# An antibody against the helical face of a HepT-like protein

An arginine projects from a helix of the HepT-like domain-containing protein from Carboxydothermus, with a phenylalanine one turn away and a run of glutamates beyond it. This arginine is the landmark of a site that offers an antibody positive charge, negative charge and nonpolar surface close together.

The target sequence is: MTPRDIMIISARIKEELKNIKKLEDELIEKGYYSGQKNLKKILSGDSFIIRAVASILHDIYVCIENIFKIIAREFDGKVPASENWHKELLLQMALDIDGVRKRVISRELWEKLEELRGFRHVFRNVYGFNLNEEKILALLIKLPDTLRLFFAEIEEFIEFLQKSVADRE

The starting binder is an antibody Fv: VH: QVQLVESGGGLIQPGGSLRLSCAASGFFFYNPPFSWVRQAPGKGLEWVSVIQSNYEPYYADSVKGRFTISRDNSKNTLYLQMNSLRAEDTAVYYCAREGRRNPALEYWGQGTLVTVSS VL: QSALTQPPSASGSPGQSVTISCTGTSSDVGGSNAVSWYQQHPGKAPKLMIYEDSKRPSGVPDRFSGSKSGNTASLTVSGLQAEDEADYYCSSRDSDDDTYVFGGGTKLTVL

Here is the predicted structure of the unmutated complex.
């Protein structure tokens, strides 16, 4: 893998990080990224708001997954293609792959992302008016911590890639 | 590499106002909580204010209603508007930022001196 | 929130171990609030030495260790060296609003 390839991969990952930040900022601007008691008041009984928040949570995981697809394709050589590829891809990011790369995400982050992946599945398979408000509230309460850890671990991975370019002189 | 540089300190009379700035350089997409911490001459550290990643501000009781923290993400700059200054506000003011993955003040500026004296 | 209590001073000879205490309440140090420790040399900004009670940031020597039991956190400096002479502050972080409370500081003297 050339220094140019690493620069291109890093740029593609950064574009998806920008997309996640835009989605996070939308939640912040609307007041859906606040303390637990405020979220419960804001979400209660408004199906339109519940669907909008659910859509944003879904889109955040899509962006995360796009980053993982980039890494799987460019370093691992293959993106999982099975019926369960979403779960397999997420697990693949938490594995040390000998002779290829270190894990991209920690076990702690993997556990947090499993919850969001599970919600993505539900969101895709139920009508919006059947979305569970309590589940969405629980995900929103956890989201700041999940994203903080996700950004930290992906930014560290990018720094590792960029350092590997500098060291190849 | 994260670097923080404070500015805007100086000598001011009681009742006056100053605006401190903290220019941040280096990364990244996540904006950890950003704080002001002050240290009076010969004294210990005192936390003053924070702006959370979601832009919610919090203040120490000693400065509530007089100080306003804000952030300009386009300039990567933290501000502290200090009004109705008192002699006891005399201190070196540091900006400090939490680490990416640790909930602690990992990055510190060198500080800017505010002297409130008649 | 009440201030955290630290001894005003501590001392040791080179090579010895010194422990600095930080006592709070059941609602902060004894509760869920994370404790961190900062080192400050004269005229310099504080430096983070310990976070989340016992974790070291990259670049901090392993002779610095932190622990917490009940309402008391402790910083231990083993293999004491001349450059360890500094002021040391503990702090408690509120996980809900990201506010901090500092201890009064401990002046560590290397004899």
């Amino acid at each position: 893998m050339t220094p140019r390839d690493i620069m291109i991969i890093s740029a593609r990952i950064k574009e998806e990080l920008k997309n996640i930040k835009k989605l996070e900022d939308e939640l912040i601007e609307k007041g859906y990224y606040s303390g637990q008691k405020n979220l419960k008041k804001i979400l209660s009984g408004d199906s339109f708001i519940i669907r909008a928040v659910a859509s944003i949570l879904h889109d955040i995981y899509v962006c995360i997954e796009n980053i993982f697809k980039i890494i799987a394709r460019e370093f691992d050589g293959k993106v999982p293609a099975s019926e369960n590829w979403h779960k397999e891809l997420l697990l693949q990011m938490a594995l040390d792959i000998d002779g290829v790369r270190k894990r991209v995400i920690s076990r702690e982050l993997w556990e947090k992302l499993e919850e969001l992946r599970g919600f993505r599945h539900v969101f895709r398979n139920v009508y919006g008016f059947n979305l569970n408000e309590e589940k969405i509230l629980a995900l929103l309460i956890k989201l700041p911590d999940t994203l903080r850890l996700f950004f930290a671990e992906i930014e560290e991975f990018i720094e590792f890639l960029q350092k590997s370019v500098a060291d190849r002189e | 590499q994260v670097q923080l540089v404070e500015s805007g300190g100086g000598l001011i009379q009681p009742g006056g106002s100053l605006r401190l700035s903290c220019a941040a350089s280096g990364f990244f997409f996540y904006n950890p909580p950003f704080s002001w911490v002050r240290q009076a001459p010969g004294k210990g550290l005192e936390w003053v204010s924070v702006i959370q990643s979601n832009y919610e501000p919090y203040y120490a009781d000693s400065v509530k209603g007089r100080f306003t923290i804000s952030r300009d993400n386009s300039k990567n700059t933290l501000y502290l508007q200090m009004n109705s200054l008192r002699a006891e506000d005399t201190a070196v003011y540091y900006c400090a930022r939490e680490g990416r993955r640790n909930p602690a003040l990992e990055y510190w500026g060198q500080g800017t001196l505010v002297t409130v004296s008649s | 929130q009440s201030a955290l209590t630290q001894p005003p001073s501590a001392s040791g000879s080179p090579g010895q171990s010194v422990t600095i205490s930080c006592t709070g309440t059941s609602s902060d140090v004894g509760g869920s609030n994370a404790v961190s420790w900062y080192q400050q040399h004269p005229g310099k900004a504080p430096k983070l030495m310990i976070y989340e009670d016992s974790k070291r940031p990259s670049g901090v020597p392993d002779r610095f260790s932190g622990s917490k039991s009940g309402n008391t956190a402790s910083l231990t400096v083993s293999g004491l060296q001349a450059e360890d002479e500094a002021d040391y502050y503990c702090s408690s972080r509120d996980s809900d609003d990201d506010t901090y409370v500092f201890g009064g500081g401990t002046k560590l003297t290397v004899l």

Residues are numbered sequentially along each chain, not by an antibody convention. Every structure and outcome here is a computational prediction, untested by experiment.

In the starting model, the arginine, target R148, forms a salt bridge with heavy-chain E98 and hydrogen bonds with the backbone of CDR-H3. CDR-H1 lies against target F151, and CDR-H2 reaches target I28 and Y33. Each trial mutates the parent sequence, meaning the best design so far, and is compared with it.

## The light chain beside R148

Trial 1 makes light-chain R93L in CDR-L3. The original arginine sits close to target R148, one positive charge beside another. In summary, the prediction for R93L is a neutral change, and the parent sequence stays as it is.

The leucine makes no lasting contact with the target, while heavy-chain Y55 gains a hydrogen bond to target D25. Removing a like charge looks attractive, but this pair may cost little, perhaps because water screens it.

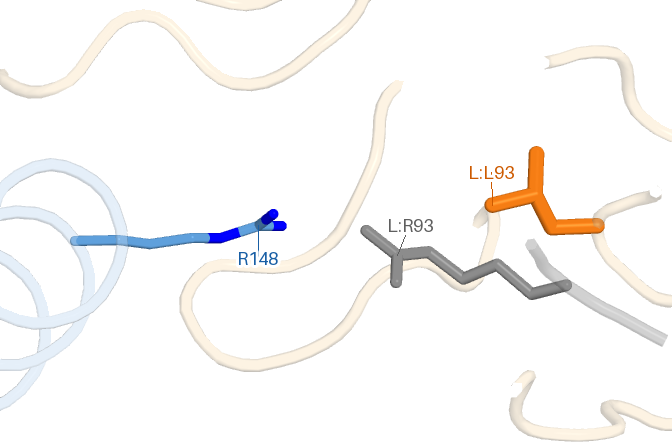
Light-chain R93L near target R148, with the old side chain in gray, the new one in orange and target residues in blue. These views use one predicted model apiece and draw its polar contacts as dashes; some don't hold up in repeat predictions, and the text doesn't count them.

## The aromatic residues of CDR-H1

Trial 2 makes heavy-chain Y30T, replacing a ring that rests against target R148 and F151. With Y30T installed, the antibody is expected to be an inferior binder, and the mutation is dropped.

The threonine makes a backbone hydrogen bond to target E155, but the ring's packing is gone, and heavy-chain N54 loses its contact with target I28. A short, branched side chain probably cannot cover the surface that tyrosine does.

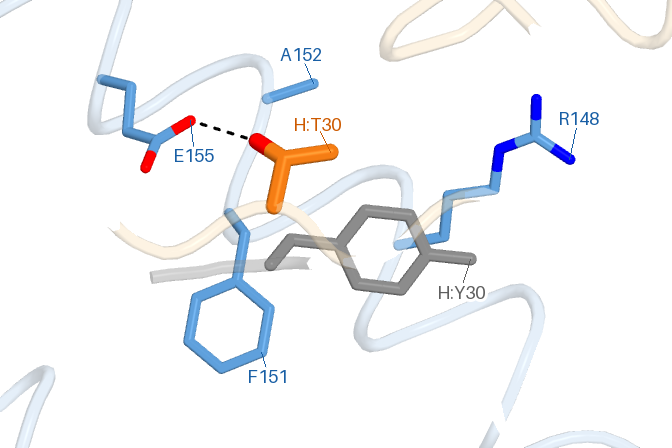
Heavy-chain Y30T with target R148, F151, A152 and E155.

Trial 3 makes heavy-chain F27I, where the phenylalanine leans on target E159. In the modelled complex, this variant binds about as favorably as the parent sequence, which is retained.

The isoleucine touches target E155, I158 and E159, while heavy-chain N54 loses its hydrogen bond to the backbone of target Y33. The gain and loss may offset each other, or this position may contribute little.

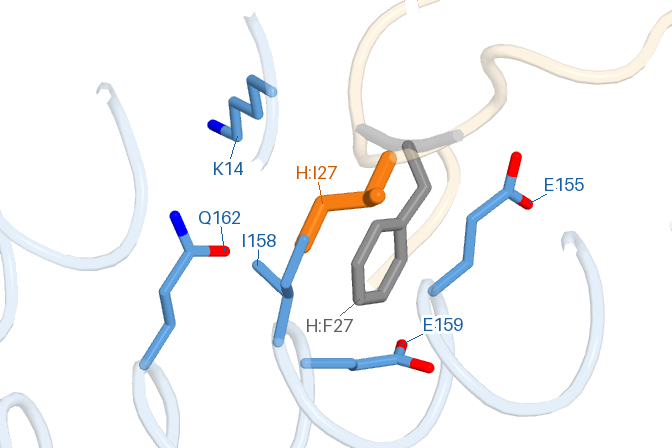
Heavy-chain F27I with target E155, I158 and E159, the old binder overlaid on the new pose.

Trial 4 makes heavy-chain Y30K, again replacing the tyrosine that lies against target R148 and F151. The computed call on Y30K is far worse, and it is discarded.

The variant has no reliable predicted placement, so there are no new contacts to read. A plausible explanation is that lysine both removes the flat packing surface and brings a positive charge toward target R148.

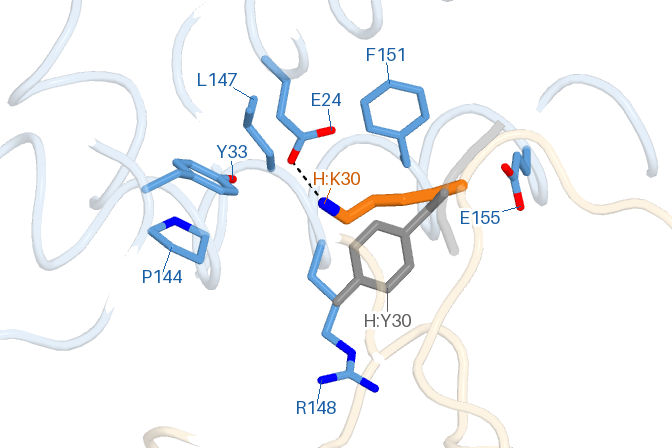
Heavy-chain Y30K among target residues including E24, R148, F151 and E155.

## CDR-H3 and its neighboring loops

Trial 5 pairs heavy-chain Y55F and R100T. Y55, in CDR-H2, only grazes target D25 and I28. R100 forms salt bridges with target E155 and E159, rests on A152 and makes a backbone hydrogen bond to R148. Against this target, the variant is predicted to be a far worse binder than the parent sequence, and neither mutation is kept.

No dependable pose emerges. Threonine has neither the charge nor the reach for those salt bridges, which makes it the likelier cause, though the pairing prevents a firm assignment.

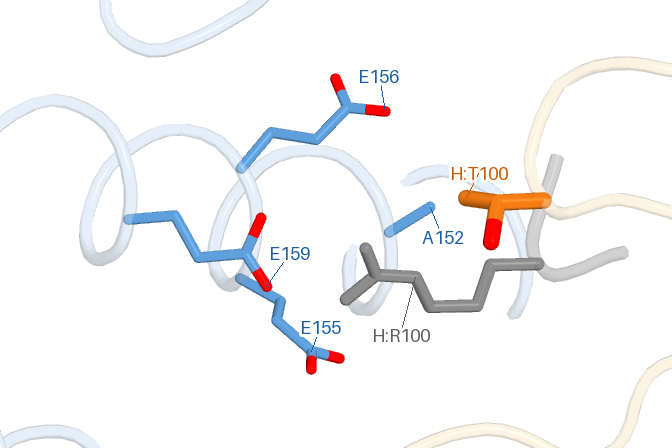
Heavy-chain R100T with target A152, E155, E156 and E159.

Trial 6 combines heavy-chain Y30M and E98D. The tyrosine covers target R148 and F151, and the glutamate pairs with the charge of R148. The predicted summary is a large setback, so the parent sequence stands.

The binding geometry is uncertain. Methionine is hydrophobic but has no ring, and aspartate keeps the charge but is one carbon shorter. Either could spoil the fit around target R148.

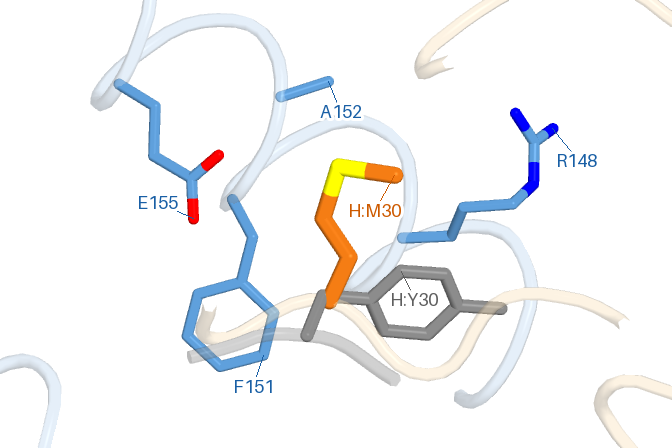
Heavy-chain Y30M with target R148, F151, A152 and E155.

Trial 7 makes heavy-chain R101L and P103I. R101 forms salt bridges with target E153 and E156, while P103 just brushes target R148. With both installed, the antibody is expected to be a far inferior binder, and the pair is dropped.

This complex cannot be placed with confidence either. Leucine gives up the attraction to the glutamates, and replacing proline may alter the loop's shape, but the trial does not separate these effects.

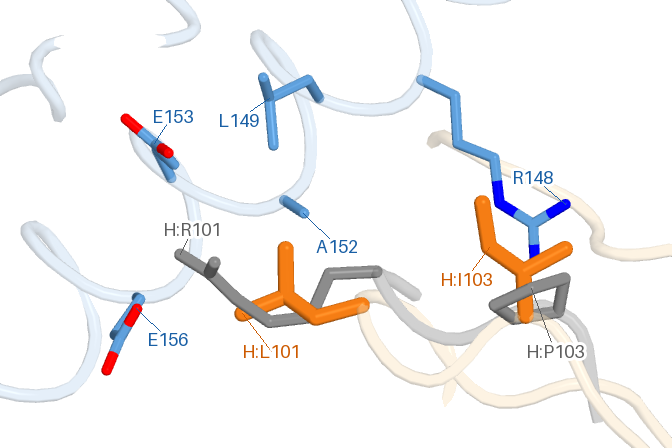
Heavy-chain R101L and P103I with target R148, L149, A152, E153 and E156.

Trial 8 makes heavy-chain N54D and R101D. N54 touches target I28 and hydrogen bonds to the backbone of Y33, and R101 pairs with target E153 and E156. In the modelled complex, the variant binds far less favorably than the parent sequence and is set aside.

There is no trustworthy pose to inspect. Aspartate at heavy-chain position 101 would probably repel the glutamates, and at position 54 it removes an amide that can donate a hydrogen bond. Both may contribute.

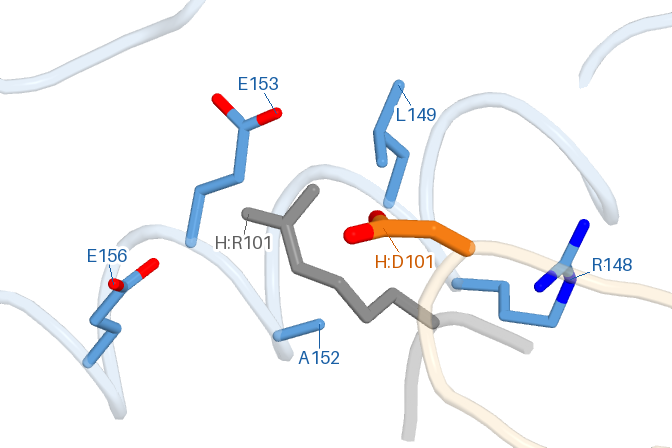
Heavy-chain R101D with target R148, L149, A152, E153 and E156.

## The surface from R148 to I28

Trial 9 combines heavy-chain Y30F and P103Y. Y30 lies against target R148 and F151, and P103 makes only glancing contact with R148. The computed call is better, and this variant becomes the parent sequence.

F30 keeps the tyrosine's packing partners, suggesting that the hydroxyl is dispensable. Y103 now presses against target R148 and hydrogen bonds to target D145. Aromatic rings suit arginine's flat, positively charged end, so these added contacts could explain the gain, although neither mutation is tested alone.

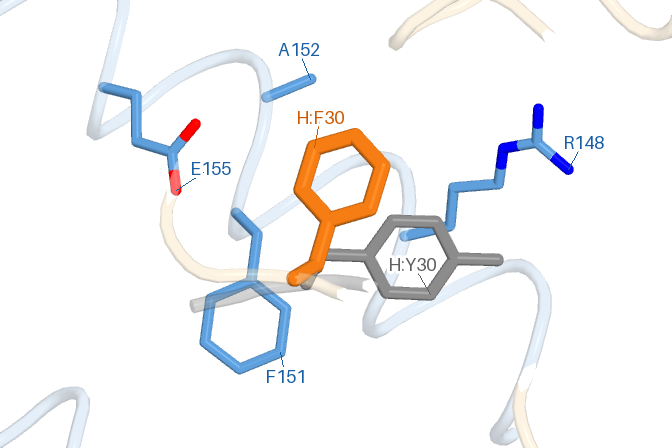
Heavy-chain Y30F with target R148, F151, A152 and E155.

Trial 10 makes heavy-chain S53T in CDR-H2, where the serine scarcely reaches target I28. The S53T variant is predicted to be a better binder of the target than the parent sequence, and it is carried forward.

The threonine lightly brushes target E24, I28 and Y33, and heavy-chain F30 gains packing against E24. The extra methyl group may help settle the neighboring loops, but such light contacts do not fully explain the result.

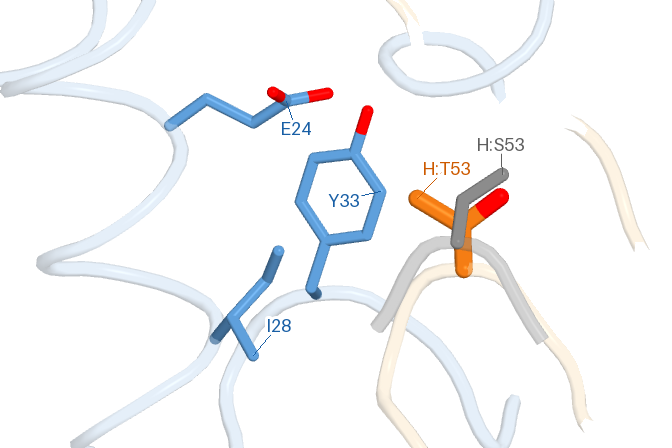
Heavy-chain S53T with target E24, I28 and Y33.

## The glutamates facing CDR-H3

Trial 11 makes heavy-chain R100Y. In the current parent sequence, this arginine forms salt bridges with target E155, E156 and E159, rests on A152 and makes a backbone hydrogen bond to R148. In summary, R100Y is a predicted setback, and the arginine stays.

The tyrosine preserves the backbone bond, lies against target F151, A152 and E155, and hydrogen bonds to E155. The salt bridges are gone, however. On so acidic a patch, extra packing apparently does not replace a positive charge.

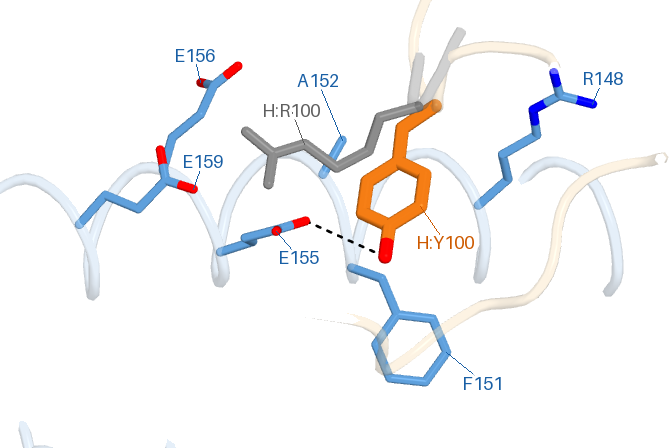
Heavy-chain R100Y with target R148, F151, A152, E155, E156 and E159.

Trial 12 pairs heavy-chain R101K with light-chain N33D. R101 forms salt bridges with target E153 and E156, while N33, in CDR-L1, has no persistent target contact. With both installed, the antibody is expected to be a superior binder, and it becomes the parent sequence.

The lysine keeps the bridge to target E156, loses the one to E153 and lies along L149 and A152. Its flexible hydrocarbon stem may suit that nonpolar patch while still delivering a charge. Light-chain D33 also makes no regular contact, but it could act through longer-range electrostatics, so the credit cannot be assigned.

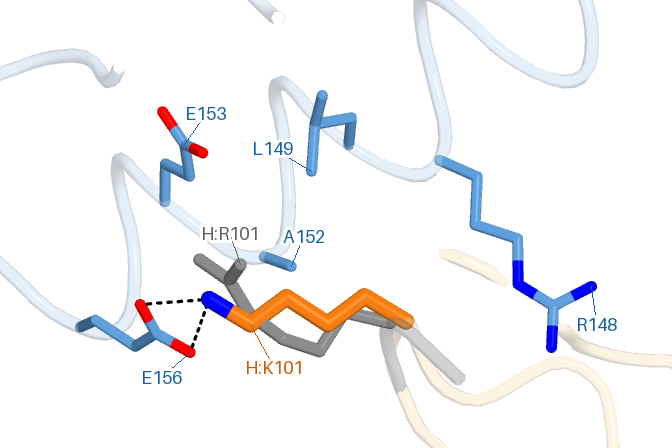
Heavy-chain R101K with target R148, L149, A152, E153 and E156.

## Contacts across the two helices

Trial 13 makes heavy-chain N54Y and E98L. N54 sits against target I28 and Y33 and hydrogen bonds to the Y33 backbone, while E98 forms its salt bridge with target R148. In the modelled complex, the variant binds far less favorably than the parent sequence and is rejected.

Its pose is too uncertain to yield contacts. Leucine cannot balance the charge of target R148, and tyrosine may be too bulky for the asparagine's place. Either could account for the loss.

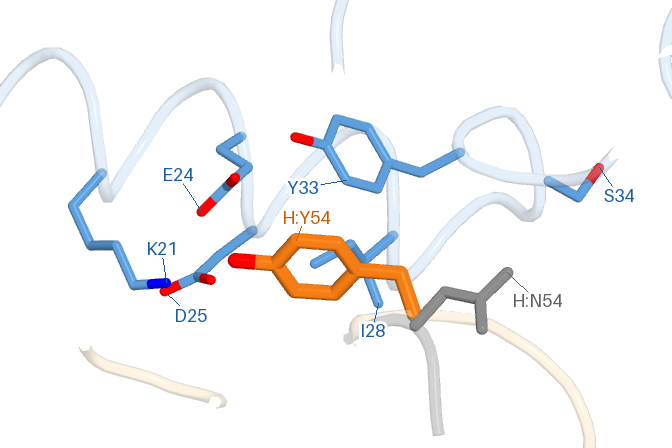
Heavy-chain N54Y with target E24, D25, I28, Y33 and S34, the variant overlaid on the earlier design's pose.

Trial 14 makes heavy-chain F29D and Y103H. F29 nestles among target K14, L17, K18, F151 and E155, with a backbone hydrogen bond to E155. Y103 lies against target R148 and hydrogen bonds to D145. The computed call is worse, and the parent sequence is unchanged.

The pose shifts. D29 keeps the backbone bond and the contact with target F151 but sits near the like charge of target E24. H103 loses the bond to target D145 and only skims R148. Heavy-chain F30 loses its packing against target E24, R148 and F151, while heavy-chain F28 meets target L17 and heavy-chain N31 hydrogen bonds to target K21 and E24. These new contacts apparently fail to make up for the lost aromatic packing, and either mutation may be responsible.

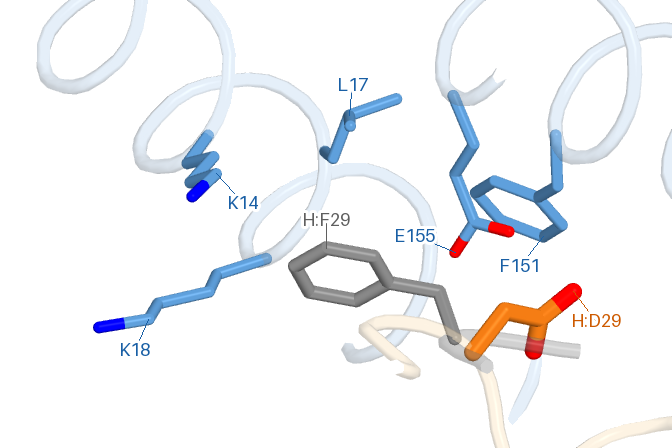
Heavy-chain F29D with target K14, L17, K18, F151 and E155.

## The whole interface

The best design comes from trial 12 and carries heavy-chain Y30F, S53T, R101K and P103Y with light-chain N33D. It is predicted to bind far better than the starting antibody, and its interface is modelled with confidence.

Its sequence is: VH: QVQLVESGGGLIQPGGSLRLSCAASGFFFFNPPFSWVRQAPGKGLEWVSVIQTNYEPYYADSVKGRFTISRDNSKNTLYLQMNSLRAEDTAVYYCAREGRKNYALEYWGQGTLVTVSS VL: QSALTQPPSASGSPGQSVTISCTGTSSDVGGSDAVSWYQQHPGKAPKLMIYEDSKRPSGVPDRFSGSKSGNTASLTVSGLQAEDEADYYCSSRDSDDDTYVFGGGTKLTVL

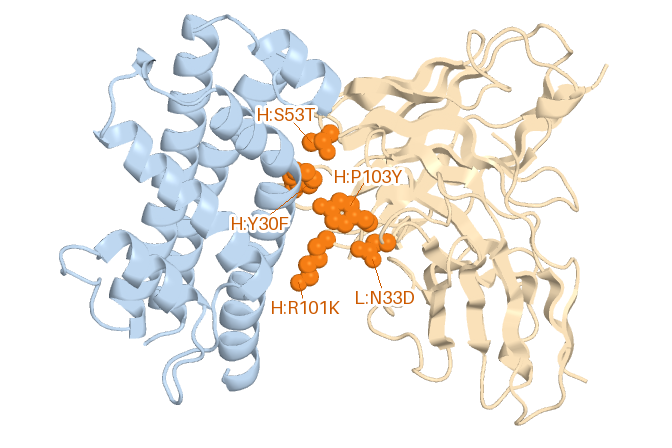
The final complex, with the target in pale blue, the binder in pale orange and side chains that differ from the start as orange spheres.

The predictions favor a heavy chain that surrounds target R148, with glutamate at position 98, aromatic rings at 30 and 103, and hydrogen bonds from the CDR-H3 backbone. Tyrosine at 103 also reaches target D145. Facing target E155, E156 and E159, they favor long, positive side chains: arginine at heavy-chain 100 and lysine or arginine at 101. Toward the other helix, the favored heavy chain has phenylalanine at 29 between target L17 and F151, threonine at 53 and asparagine at 54 beside target Y33.

Heavy-chain 27 and light-chain 93 each tolerate the substitution tried. The clearest things to avoid are a small polar or positive residue at heavy-chain 30 and loss of the charge at heavy-chain 100. Paired mutations also argue, less directly, against an acid at heavy-chain 29, an acidic or bulky residue at 54, a shortened or uncharged side chain at 98, and a neutral or negative one at 101.